The starting design is an antibody Fv whose heavy and light chains sit against a largely helical patch of a YozE family protein from Ruminococcus sp.

Target: MMTTTHKSPGGFYAWMMENYLNAQNRFADLARDMYEDYCFPHEDDYDAIYDYLVYDCGAATACIAVFRECWKMYQEAYAYA

Starting design: VH: EVQLVQSGAEVKKPGASVKVSCKASGYTFTKFALYWVRQAPGQGLEWIGEIDPKNGETNFNEKFKSRATLTVDTSTSTAYLELSSLRSEDTAVYYCARLGKTDYWGQGTLVTVSS VL: DIQMTQSPSSLSASVGDRVTITCKASQNIRKILAWFQQKPGKAPKGLIRSASKLMSGVPSRFSGSGSGTDFTLTISSLQPEDFATYYCQQHFDDTWTFGQGTKVEIK

Predicted structure:
């Protein structure tokens, strides 16, 4: 059984880089957008990231849904640590 | 100088359709989602739906999903709401809006549905 | 669906008063809550985003607080231009739900 307890101490941002930056799916699209945006929040804070996506980036529902799915996966990986 | 300018007031019969336009200026039209909200006389605010101008993808309040159509024309930076099968309870002021650290709203379009 | 309940429905106050309006969500919406001001015949105007962050250009007498299900908008010293209707709005679940509004009237 592989645990995710040793996933990145940098929170969600680092977890997305580690797991999705080089993938080929819709989650990777978000990871690459995050990587290319040097202003993207690095805080491990759902609400701060949500605010940034909506109010700085003008994100529509489809993008927010992807973020929400990624955050859920991140939390599930972290919860079994 | 961000502006959202809407088309003028409409009077419609029950069963007809209405198409309200919202012309955006002063920002990159495709950067921000656009939202549609209505307000019946003396009532509160009701969300209709949103559209992403980058790709035309929409998300609707289920109440309107079968009767509302949202579209954009990126060449004119204009968004459209079409509401079909109008009823008297669709009488309202219809607003388009863009969020941001400053929000911007159209001036509103009064649609009156009466026999 | 997430329900948003404001209280009071209306209140009367004088210039200089501290005004508090509350909004309750039917489920946990974290801090994904906005407050809007609307004057008669005008479009709404955003005041607060993310429960407590001031929108650009909004006077500092406006403040918001709360997380989860219970939220508060406070006007620390009511001004003549603040007589309006106030709405809370959630956008946590990919939909927008507004509270029913709170009308702030001159006493």
């Amino acid at each position: 059984m592989m645990t995710t307890t040793h996933k990145s101490p940098g929170g969600f941002y680092a977890w997305m880089m580690e797991n999705y930056l080089n993938a080929q799916n819709r989650f990777a699209d978000l990871a690459r957008d995050m990587y290319e945006d040097y202003c993207f929040p690095h805080e491990d804070d759902y609400d701060a990231i949500y605010d940034y996506l909506v109010y700085d980036c003008g994100a529509a529902t489809a993008c927010i849904a992807v973020f929400r799915e990624c955050w859920k996966m991140y939390q599930e990986a972290y919860a079994y640590a | 100088e961000v502006q959202l300018v809407q088309s003028g007031a409409e009077v419609k019969k029950p069963g007809a359709s209405v198409k309200v336009s919202c012309k955006a200026s002063g920002y990159t039209f495709t950067k921000f989602a656009l939202y549609w909200v209505r307000q019946a006389p003396g009532q509160g605010l009701e969300w209709i739906g949103e559209i992403d101008p980058k790709n035309g993808e929409t998300n609707f309040n289920e109440k309107f999903k079968s009767r509302a159509t949202l579209t954009v024309d990126t060449s004119t930076s204009t968004a459209y709401l079409e509401l079909s099968s109008l009823r008297s309870e669709d009488t309202a002021v219809y607003y388009c809006a863009r969020l941001g650290k400053t929000d911007y709203w159209g001036q509103g379009t009064l649609v009156t549905v009466s026999s | 669906d997430i329900q948003m309940t404001q209280s009071p429905s209306s209140l009367s106050a004088s210039v200089g008063d501290r005004v508090t309006i509350t909004c309750k969500a039917s489920q946990n919406i974290r801090k994904i809550l906005a407050w809007f001001q609307q004057k008669p015949g005008k479009a709404p105007k955003g005041l607060i985003r993310s429960a407590s962050k001031l929108m650009s250009g909004v006077p500092s007498r406006f403040s918001g607080s709360g997380s989860g299900t219970d939220f508060t908008l406070t006007i620390s010293s009511l001004q003549p231009e603040d007589f309006a209707t106030y709405y809370c709005q959630q956008h946590f679940d990919d939909t927008w739900t507004f509270g029913q509004g709170t009308k702030v009237e001159i006493k």

Residues are numbered sequentially along each chain, not by an antibody scheme. Every structure and binding effect described here is computed rather than measured.

The heavy chain covers the target's G58 to T61 stretch, with heavy A33 and heavy E50 supplying hydrogen bonds. The light chain lies along the helix carrying target Y50 and Y55. Salt bridges surround these contacts: light R30 pairs with target D47, light R49 and K53 with target D51, heavy K101 with target D56, and light D94 with target R68. Each candidate is made from, and compared with, the best design so far, called the parent.

Engineered into the parent, the heavy G100R mutation is predicted to loosen binding. The glycine, in CDR-H3, only grazes target Y55. The arginine brushes target Y55 and D56 without forming a salt bridge, and heavy N59 loses its hydrogen bond to target T61. The added bulk may disturb the fit while giving little back.

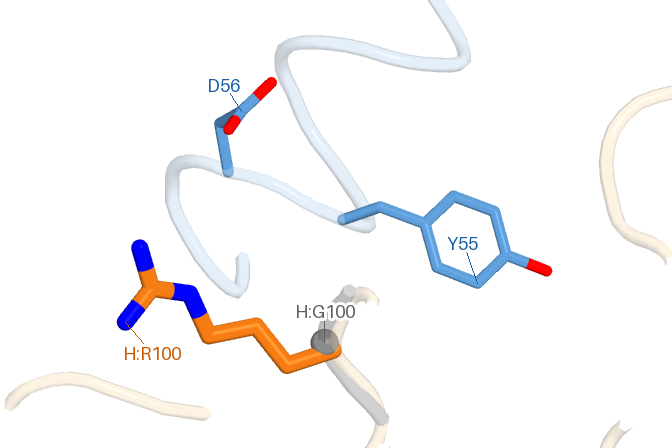
Heavy G100R beside target Y55 and D56, with the old side chain in gray, the new one in orange and target residues in blue. Throughout, dashed lines are the polar contacts of just the one model drawn; a bond that most other predictions lack is treated as absent in the text.

As for light F92E, the binder ends up binding about as well as before in the model. This CDR-L3 position keeps its backbone hydrogen bond to target R68 and adds a salt bridge to it. An ion pair often barely repays the cost of shedding water, which may apply here. The parent stays.

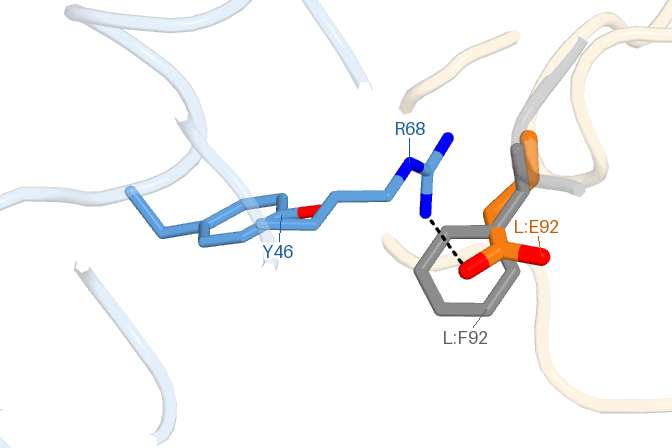
Light F92E with target Y46 and R68.

Introduced into the binder, light K31L gives a predicted affinity that is conserved. Lysine and leucine both rest against target D47 from CDR-L1, so the positive charge seems dispensable. The mutation is not kept.

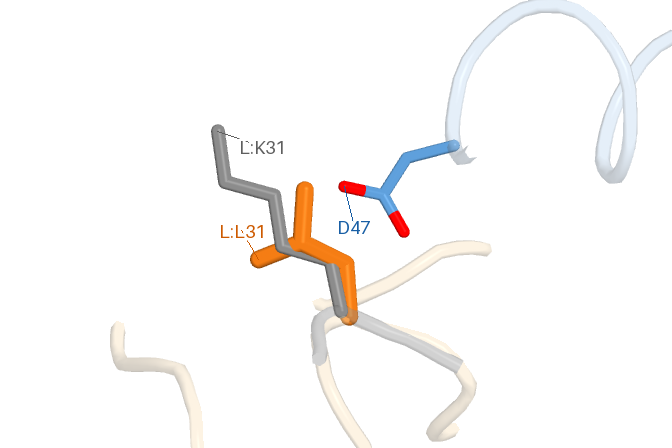
Light K31L next to target D47.

One would expect the variant with heavy D52I and heavy G100L to bind far more weakly than the parent. In the parent, heavy D52 in CDR-H2 lies against target A60, and heavy G100 hardly reaches target Y55. The candidate cannot be placed reliably, so there are no new contacts to read. Crowding at heavy position 100 would fit the arginine result, but either mutation could be responsible.

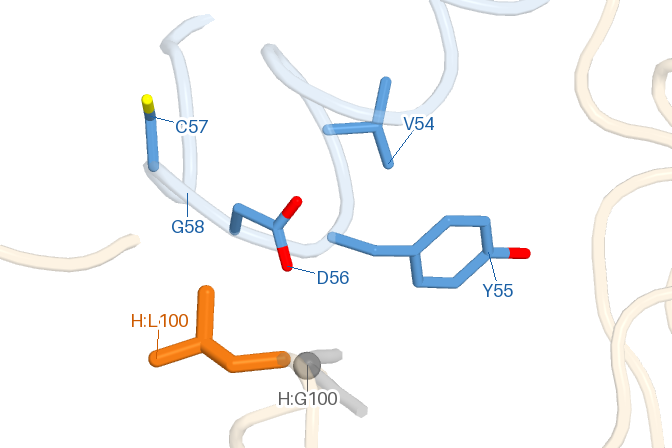
Heavy G100L with the target stretch from V54 to G58.

The heavy F32I mutation preserves modelled binding. Isoleucine sits against target G58 as the phenylalanine does, although neighbouring heavy K31 loses its packing against target C57. This CDR-H1 contact apparently needs no aromatic ring. With nothing gained, the parent is retained.

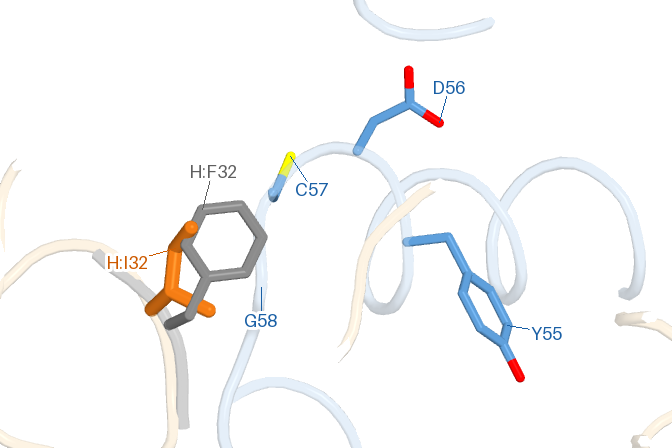
Heavy F32I near target Y55, D56, C57 and G58.

With light I32M and light R49N together, the binder is predicted to end up binding far worse. In the parent, light I32 in CDR-L1 leans on target Y50, while the framework residue light R49 pairs with target D51 and lies against target Y55. Asparagine is short and neutral, so it cannot form that salt bridge. No trustworthy complex emerges, however, and the two effects cannot be separated.

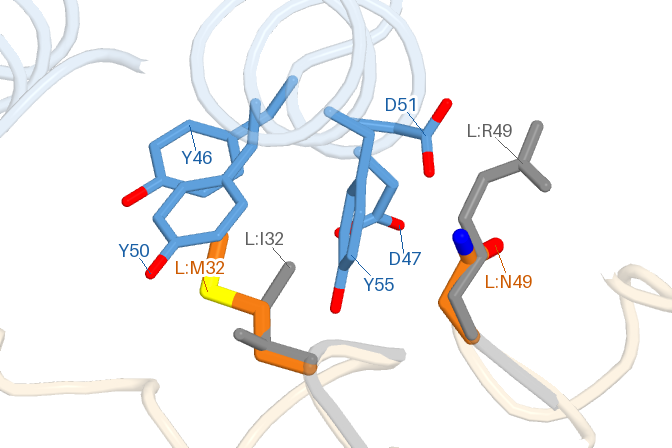
Light I32M and R49N laid onto the parent's pose, with target Y50, D51 and Y55 among the residues drawn.

Introducing light R30L and light S50Y gives a computed affinity that is severely compromised. Leucine cannot reproduce the salt bridge from light R30 to target D47, and tyrosine may be too large where light S50, in CDR-L2, hydrogen bonds to target D51. Both ideas rest on the parent's structure, since the candidate's placement is uncertain.

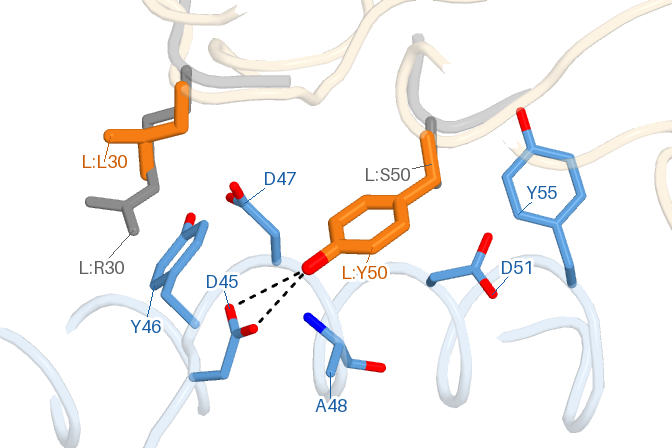
Light S50Y and R30L facing target residues that include Y46, D47, D51 and Y55.

One would expect the variant carrying light R49M and light D94G to bind more weakly than the parent. Methionine keeps the contact with target Y55 but gives up the salt bridge to target D51. Glycine, in CDR-L3, makes a backbone hydrogen bond to target T61 but gives up the bridge to target R68. The lost ion pairs are the likely cause, in unknown shares.

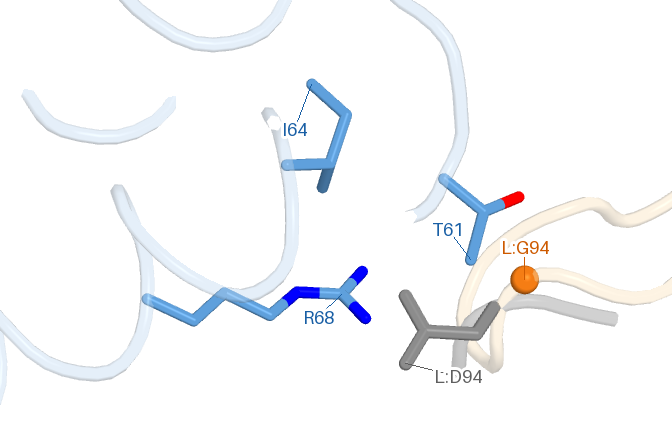
Light D94G with target T61, I64 and R68.

Engineered into the parent, heavy K31V and light F92G tighten predicted binding. Both positions now touch the target less: the valine only skims target C57 and G58, where the lysine packs against C57, and the glycine lacks the backbone hydrogen bond to target R68. Elsewhere, light K31 gains a backbone hydrogen bond to target D47, light I32 reaches target Y46, and light H91 hydrogen bonds to target T61. The light R30 salt bridge and the heavy N59 hydrogen bond disappear. Smaller side chains may let the interface resettle, though neither mutation can be credited alone. This candidate becomes the parent.

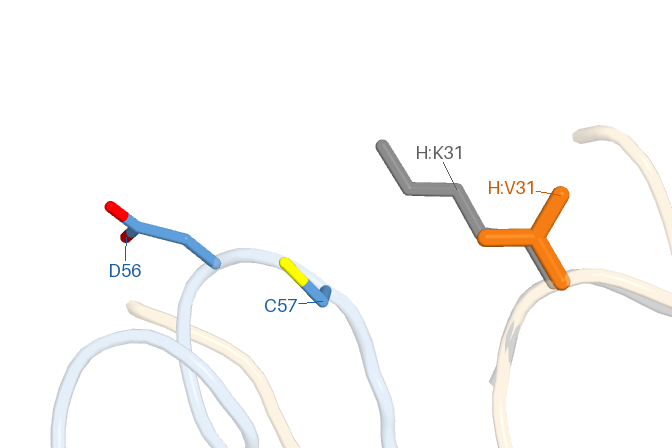
Heavy K31V beside target D56 and C57.

As for heavy E50D, the binder ends up binding better in the model. Aspartate, one methylene shorter, keeps the hydrogen bonds from CDR-H2 to the backbone and side chain of target T61, though it no longer packs against that residue. Heavy Y35 gains a hydrogen bond to the backbone of target A59, and heavy E57 meets target A62. The shorter acid plausibly lets the target loop come closer. The mutation is carried forward in the new parent.

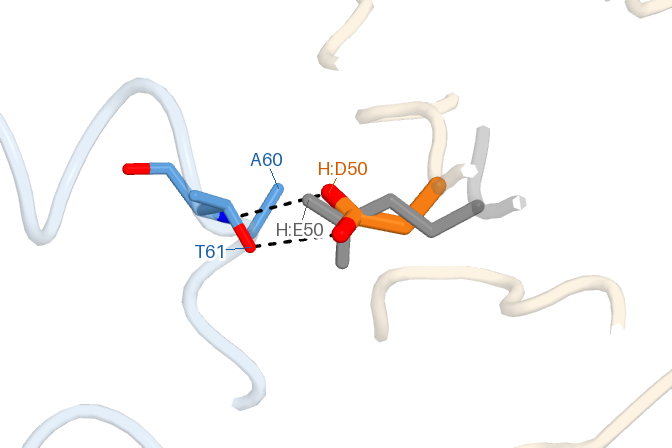
Heavy E50D with target A60 and T61.

Introduced into this parent, light D94F gives a predicted affinity that is sharply reduced. The aspartate rests on target A65 and forms a salt bridge with target R68, whereas the phenylalanine merely grazes that arginine. Light K31 and I32 also lose contacts. Because the mutation stands alone, it suggests that the acidic side chain matters here.

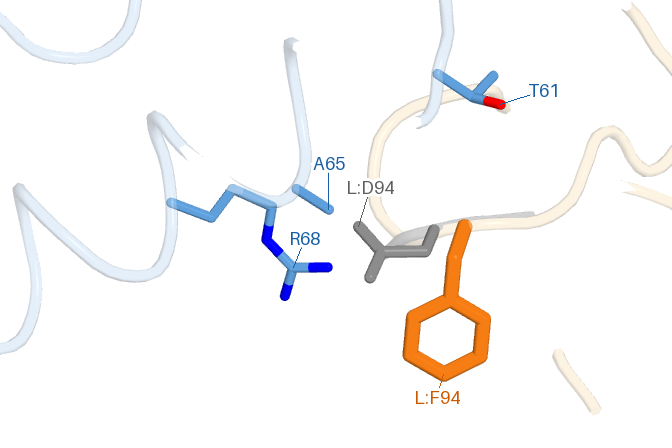
Light D94F among target T61, A65 and R68.

One would expect the variant with light R49L and light D94V to bind much more weakly than the parent. Hydrophobic side chains replace charged partners of target D51 and R68, and no dependable binding geometry is found. Losing both salt bridges is a reasonable explanation, consistent with the earlier pair of mutations at these positions.

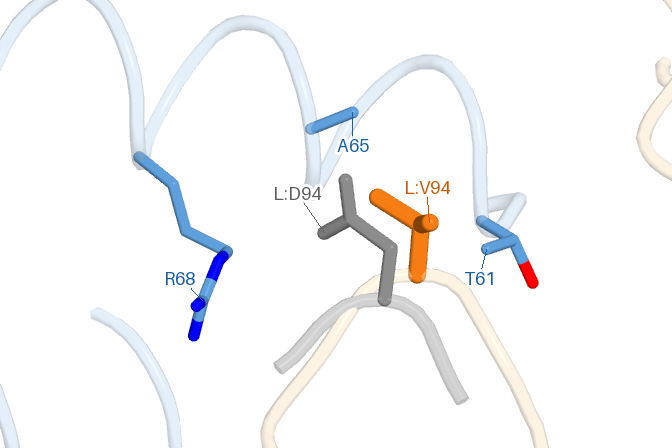
Light D94V with target T61, A65 and R68.

Built into the parent, light R30M and light R49V loosen computed binding. Methionine lies against target Y46 just as the arginine does. Valine still touches target Y55, but the salt bridge to target D51 is gone, and light S50 no longer packs against that aspartate. The contacts point toward light position 49, although the pair does not isolate it.

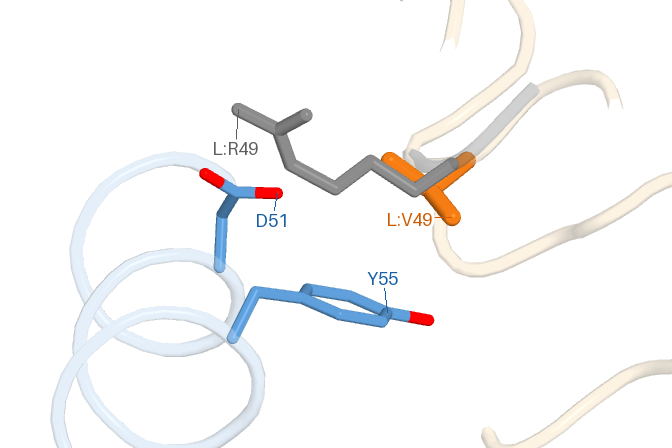
Light R49V near target D51 and Y55.

With heavy L99F, the binder is predicted to end up binding worse. The CDR-H3 leucine nestles against target Y55, while phenylalanine loses that contact and scarcely reaches target V54. Both are hydrophobic, so shape is the probable difference.

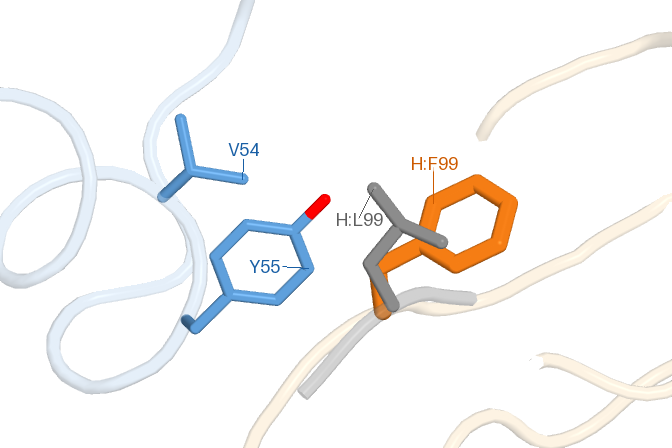
Heavy L99F beside target V54 and Y55.

Introduced alone, light R49F gives a modelled affinity that is compromised. The ring keeps the contact with target Y55 but cannot pair with target D51, and light K31 and I32 let go of target D47. Packing on the tyrosine does not appear to make up for the missing charge.

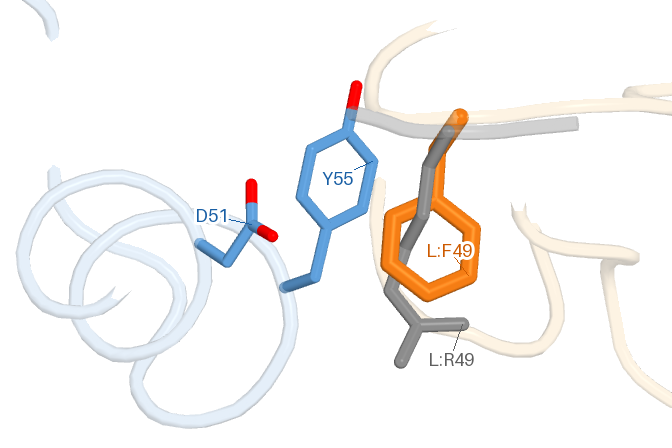
Light R49F with target D51 and Y55.

The best design overall carries heavy K31V, heavy E50D and light F92G. It is predicted to bind better than the starting design, and its interface is modelled with confidence.

Final design: VH: EVQLVQSGAEVKKPGASVKVSCKASGYTFTVFALYWVRQAPGQGLEWIGDIDPKNGETNFNEKFKSRATLTVDTSTSTAYLELSSLRSEDTAVYYCARLGKTDYWGQGTLVTVSS VL: DIQMTQSPSSLSASVGDRVTITCKASQNIRKILAWFQQKPGKAPKGLIRSASKLMSGVPSRFSGSGSGTDFTLTISSLQPEDFATYYCQQHGDDTWTFGQGTKVEIK

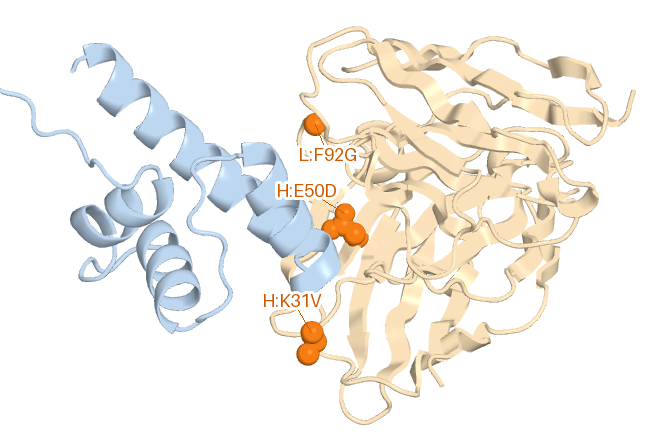
The whole final complex, with the target in pale blue, the binder in pale orange and side chains that differ from the start as orange spheres.

Against this target, the predictions favor matched charges: arginine at light 49 for target D51, and aspartate at light 94 for target R68. Every candidate that replaces either fares worse. They also favor leucine at heavy 99 against target Y55, and a short acid at heavy 50 to hydrogen bond with target T61. Valine at heavy 31 and glycine at light 92 are favored as a pair, while light 31 and heavy 32 tolerate the aliphatic replacements tried in the starting design. The predictions argue against large side chains at heavy 100, phenylalanine at heavy 99, and trading the charges at light 49 or 94 for hydrophobic surface.